# Side-chain swaps in a minibinder against ribosome-binding factor A

The site on ribosome-binding factor A from Chloroflexota posed a mixed chemical problem. Exposed aromatic and aliphatic side chains lay among serines, acidic residues and many arginines, so a binder had to cover greasy surface without stranding polar groups away from water.

Target sequence: MSRRQKRINHAIRREISDLLFRQVNDPRIKGFISVTEVDVSPDLTQARVSISVMGSEEEKAGIFEGLAAASGFLRRELGVRLRLRYTPKLIFERDDNIERGERLLHLMEQISDE

Starting binder, 93 residues: MLISEFSKKQLKRYAKLLREEFKKSSPREKRVILHVQHYIVYRDIIEHGKKFEKYYKKLMRLFYEYQTTDDDFAVELLKKIIKIEKEIVEENQ

All structures and outcomes were computed, not measured, with each effect inferred by comparing predicted interfaces. Each trial modified the parent sequence, meaning the best design up to that point.

## Trial 1: L17K and I33P

Predicted affinity following L17K and I33P turned out lower, and both were discarded. Binder L17 had rested on target L107, and binder I33 on target R100 and L104. The variant could not be placed reliably, so its contacts were unknown. Proline disrupts helices and lysine suits greasy surfaces poorly, so either swap could have been responsible.

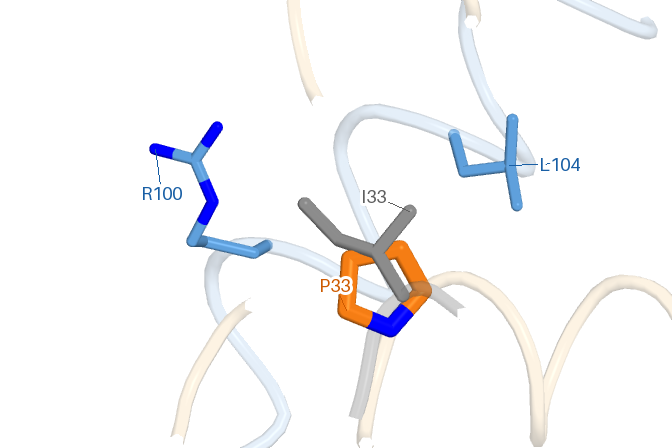
Binder I33P beside target R100 and L104, with the old side chain gray, the new one orange and target residues blue. These views use one predicted model apiece and draw its polar contacts as dashes; the description keeps to bonds found in a majority of the models.

## Trial 2: R28N and H35N

With R28N and H35N, modelled binding deteriorated, and the parent sequence stood. Binder R28 had formed a salt bridge with target D95 and a hydrogen bond with S50, whereas N28 bonded to target E37. Binder H35 had spanned target F32, I33, S34, S52, V53 and M54, but N35 reached only S34. Lost charge pairing, lost packing or both may have mattered.

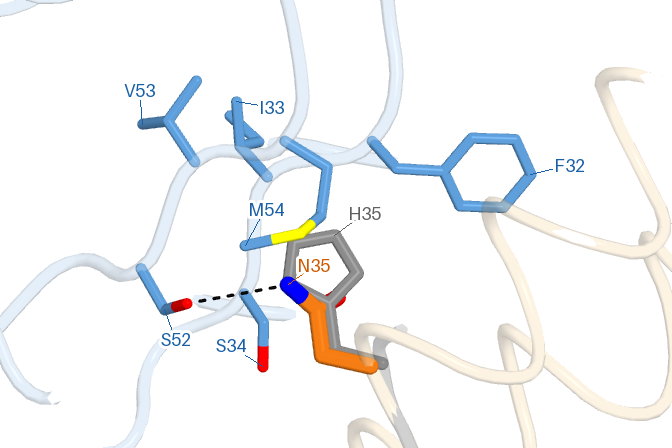
Binder H35N with target F32, S34, S52 and M54.

## Trial 3: V32I

According to the prediction, V32I made the binder no better or worse at holding the target, and it was dropped. The longer side chain kept target N97 and exchanged T36 for R100, apparently an even trade.

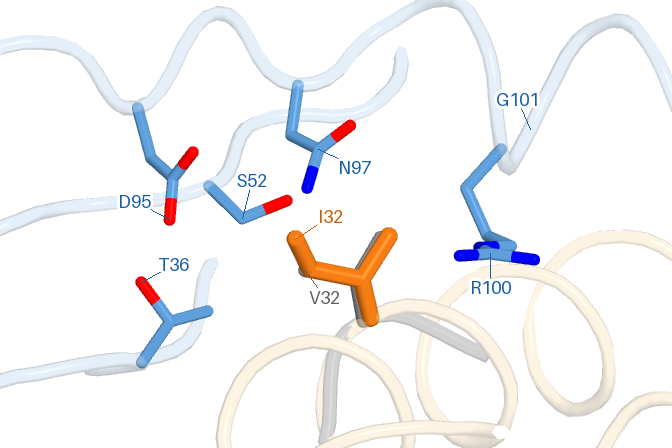
Binder V32I with target T36, N97 and R100.

## Trial 4: T68I

The T68I mutant was expected to bind much like the parent sequence, which was retained. Threonine had leaned on target R14, while isoleucine hydrogen-bonded to it through the binder's backbone, an interaction needing no particular side chain.

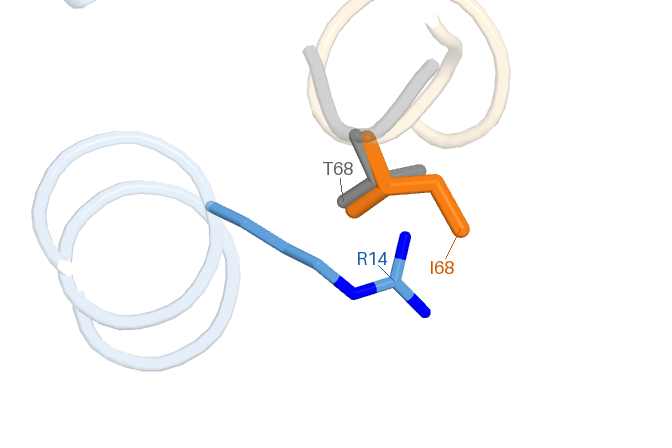
Binder T68I with target R14.

## Trial 5: H35L

By the model's account, H35L likely enhanced binding, and it entered the parent sequence. In the binder's second helix, leucine gave up histidine's hydrogen bonds to target F32 and S52 but still covered F32, S34, S52, V53 and M54. Binder R28 also gained a salt bridge with target E37, while binder R31 lost one.

Burying a polar ring means stripping away its water, a cost that hydrogen bonds do not always repay. This patch probably preferred nonpolar bulk, which would also fit the poorer result with the small, polar asparagine.

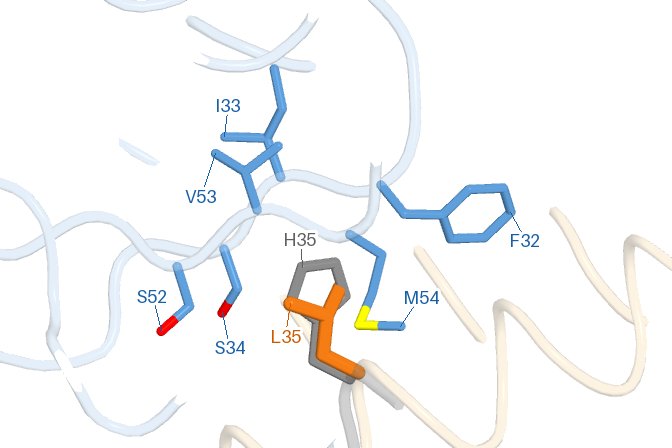
Binder H35L with target F32, S34, S52, V53 and M54.

## Trial 6: S25A and V32I

S25A and V32I made computed binding no different, and neither was kept. Binder loop residue 25, previously without a steady partner, now grazed target R100. Binder I32, like the valine before it, only skimmed the surface around target T36 and N97.

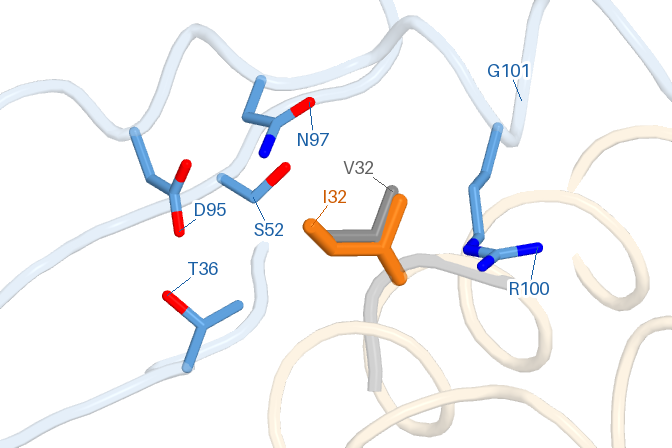
Binder V32I with target T36, S52, D95 and N97.

## Trial 7: F63Y

Predicted affinity after F63Y came out lower, so phenylalanine stayed. In the binder's third helix, tyrosine preserved the packing against target F21 and F32 and added a hydrogen bond to the backbone of target I33. Binder L35 meanwhile shifted from target V53 to I33. The new bond may not have paid for burying a hydroxyl and disturbing nearby packing.

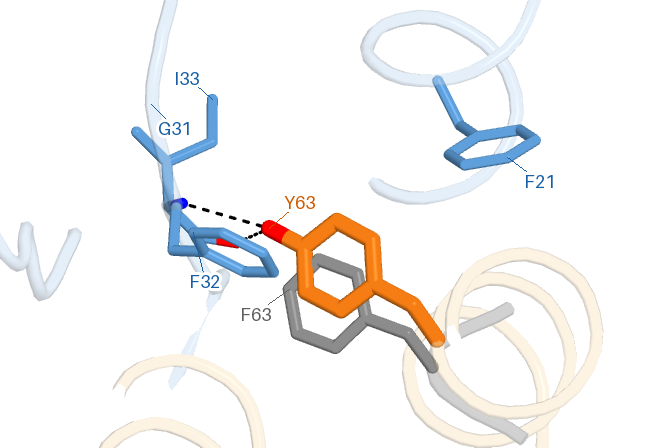
Binder F63Y with target F21, F32 and I33.

## Trial 8: Q37L

Modelled binding held steady with Q37L, which was not adopted. Leucine settled against target L104, which glutamine had only brushed, but binder I33 lost that same partner and the binder's first helix lost contact with target L107. Gains and losses plausibly cancelled.

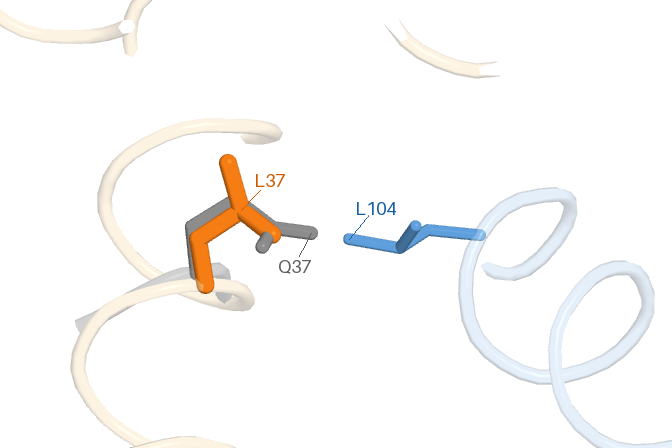
Binder Q37L with target L104.

## Trial 9: I3V

The prediction left the binder's hold about the same after I3V, and the parent sequence stood. Both side chains lay against target M108, suggesting that isoleucine's extra carbon added little in this loop.

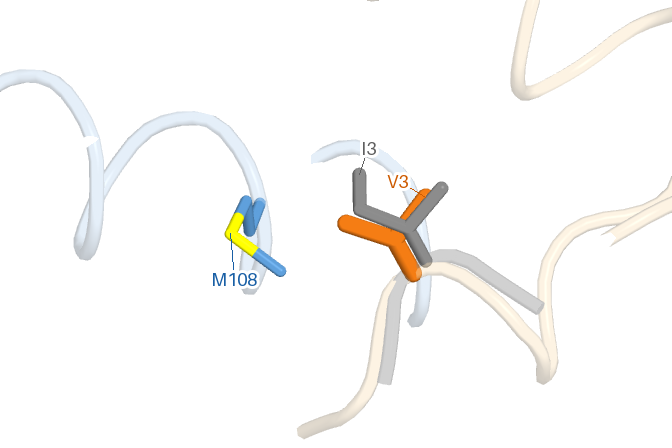
Binder I3V with target M108.

## Trial 10: Q67F

The Q67F mutant was expected to bind less avidly and was set aside. Binder Q67, in the third helix, had bonded through its backbone to target R13 and S17, and through its side chain to the backbone of target I33. Phenylalanine replaced these bonds with packing against target S17, F21 and I33, apparently a poor substitute.

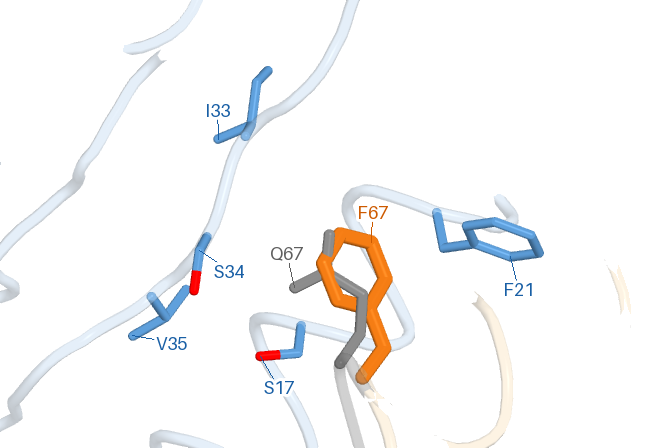
Binder Q67F with target S17, F21 and I33.

## Trial 11: R13K

The model indicated that R13K in the binder's first helix likely had no effect, and it was not kept. Lysine maintained the salt bridge with target E114 and added contact with I111, so either positive residue seemed adequate.

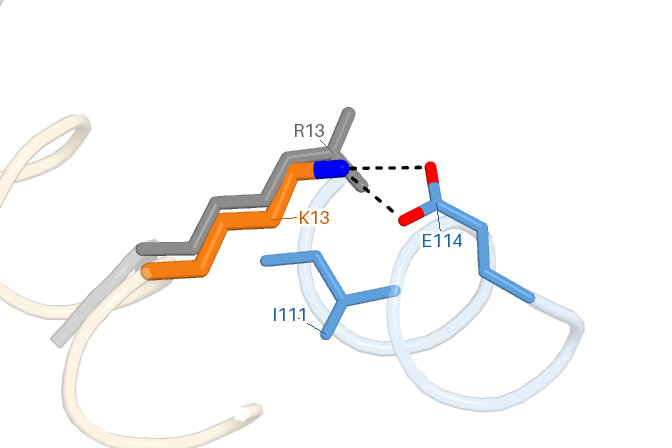
Binder R13K with target I111 and E114.

## Trial 12: R31N

R31N made predicted binding far weaker and was rejected. Binder R31, in the second helix, had lain against target T36 and R13, despite sharing the latter's charge. Asparagine kept only T36, and binder Q67 lost its backbone bond to target R13. Arginines can stack through their flat ends and long stems, and such packing may have outweighed the repulsion.

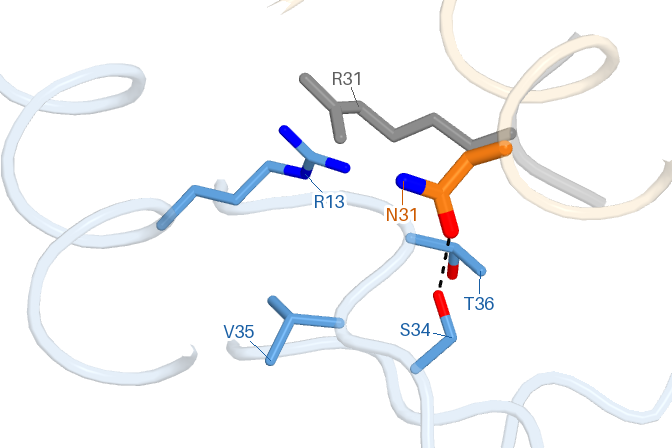
Binder R31N with target R13 and T36.

## Trial 13: M1P and Y39V

Computed affinity following M1P and Y39V turned out lower, and neither was carried forward. The binder's first residue moved from target S112 to M108 and E109. Binder V39 still touched target F32 and M54, though presumably over less area than tyrosine had. The two effects could not be separated.

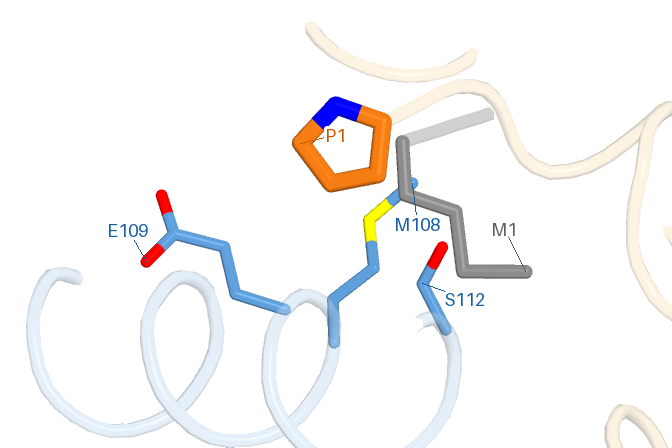
Binder M1P with target M108, E109 and S112.

## Trial 14: Q67V

With Q67V, modelled binding fell below that of the parent sequence, which stayed. Valine rested on target S17 and F21 but made none of glutamine's hydrogen bonds. Since small and large nonpolar residues had both fared worse, lost polar bonding seemed a likelier cause than size.

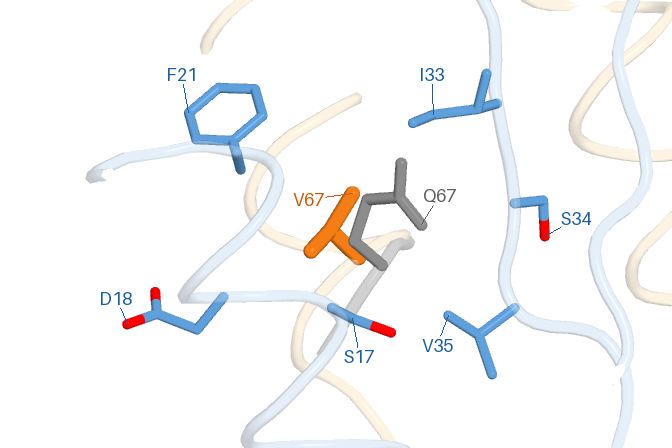
Binder Q67V with target S17, F21 and I33.

## Trial 15: F63Y and T69A

According to the prediction, F63Y with T69A neither tightened nor loosened the binder's hold, and the pair was dropped. Binder Y63 kept target F21 and F32 and bonded to the backbones of target G31 and I33. Binder A69 retained threonine's backbone bond to target R13. Comparison with F63Y alone suggested that T69A offset the penalty, although its own contacts did not show how.

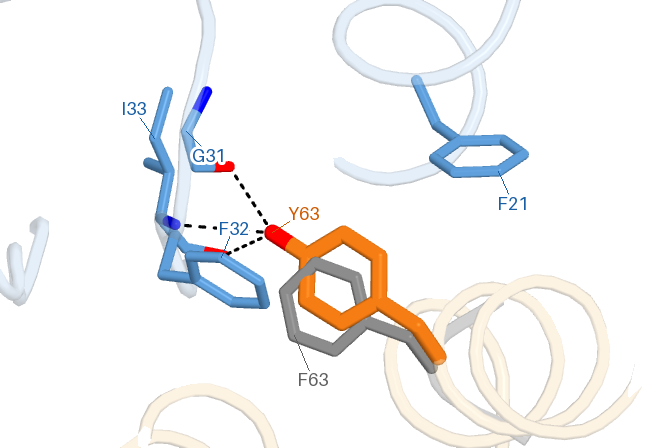
Binder F63Y with target F21, G31, F32 and I33.

## Trial 16: F63W

The F63W mutant was predicted to bind less avidly and was discarded. Tryptophan reached target I33 as well as F21 and F32, while binder L35 lost target V53. As with tyrosine alone, a larger, more polar ring may have fitted this spot less comfortably.

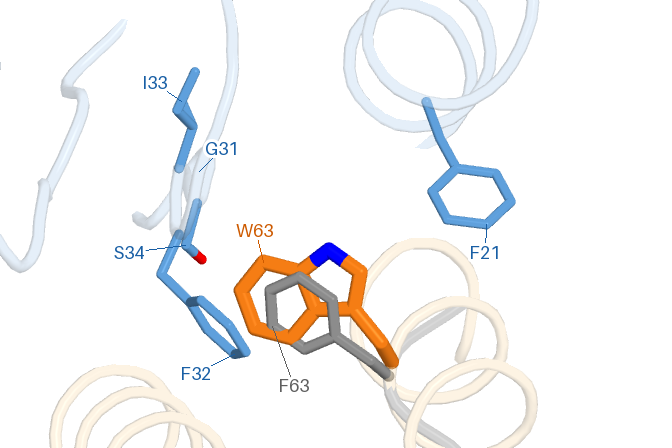
Binder F63W with target F21, F32 and I33.

## Trial 17: R61K and T68I

From what the model said, R61K with T68I likely enhanced binding, and both joined the parent sequence. In the binder's third helix, residue 61 had no lasting target contact before or after, and residue 68 lay against target D18 either way. The contacts did not explain the gain. T68I alone had been neutral, but in an earlier parent sequence, so neither swap could take the credit.

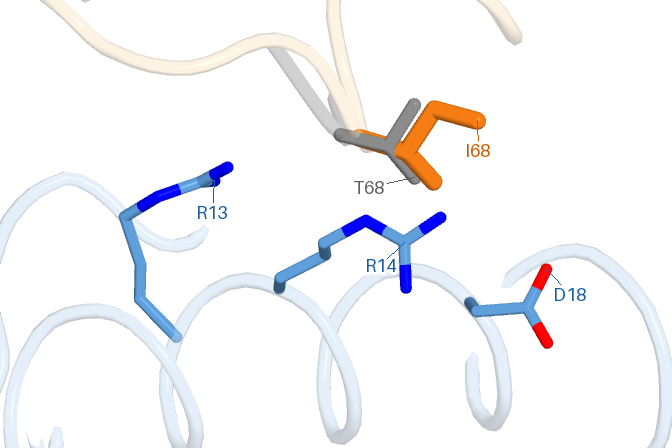
Binder T68I with target R13, R14 and D18.

## Trial 18: L2F and Q67W

L2F and Q67W made computed binding far weaker, and both were rejected. Binder residue 2 only grazed target M108 in either form. Binder W67 kept its backbone bond to target R13 but traded the bonds to target S17 and I33 for packing. Nearby, binder F63 lost target F32, and binder Y66 lost its bond to target S34. Disruption by tryptophan would fit the other results at position 67, though this trial did not isolate it.

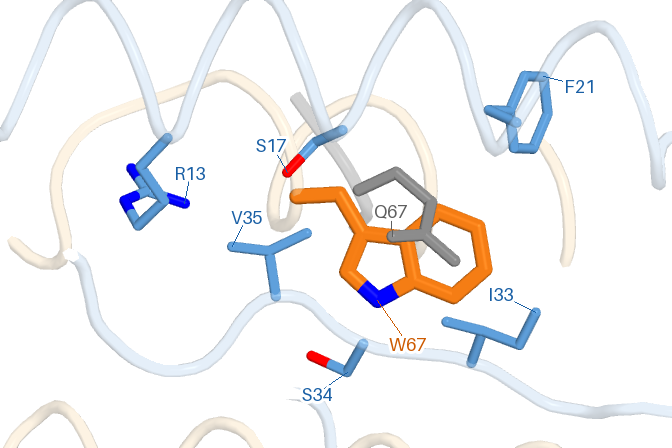
Binder Q67W with target R13, S17 and I33.

## The final design

The best design carried H35L, R61K and T68I. It was predicted to bind far better than the starting binder, with a confidently modelled interface.

Final sequence: MLISEFSKKQLKRYAKLLREEFKKSSPREKRVILLVQHYIVYRDIIEHGKKFEKYYKKLMKLFYEYQITDDDFAVELLKKIIKIEKEIVEENQ

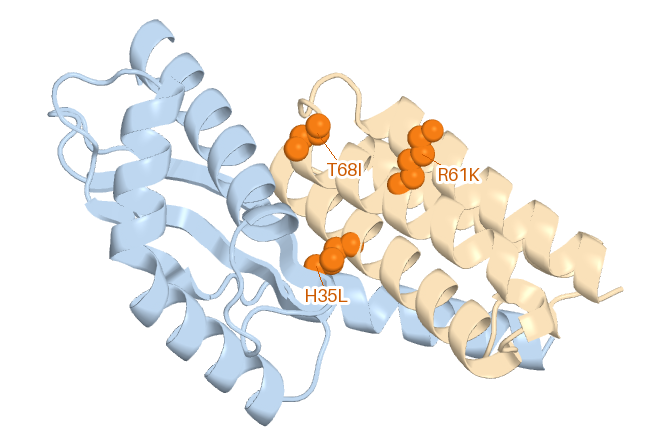
The final complex, with the target pale blue, the binder pale orange and side chains that differ from the start as orange spheres.

## What this target wanted from a binder

The predictions favored nonpolar cover around target F32: leucine at binder position 35, also reaching target M54, and phenylalanine at binder position 63, also reaching target F21. Beside these, they favored binder Q67 for its hydrogen bonds and binder R31 for its reach across target R13 and T36.

Binder F6, Y14, L17, I33 and I40 covered the greasy target helix from L104 to I111, while binder E21 and E29 paired with target R100, though none of these was tested alone. Binder positions 3, 13, 32 and 37 tolerated the modest swaps tried, without gain.

The predictions argued against nonpolar residues at binder position 67, larger rings alone at 63 and shortening R31 to asparagine. Less directly, paired swaps cautioned against asparagine at 28 or 35, lysine at 17, proline at 1 or 33, and valine at 39.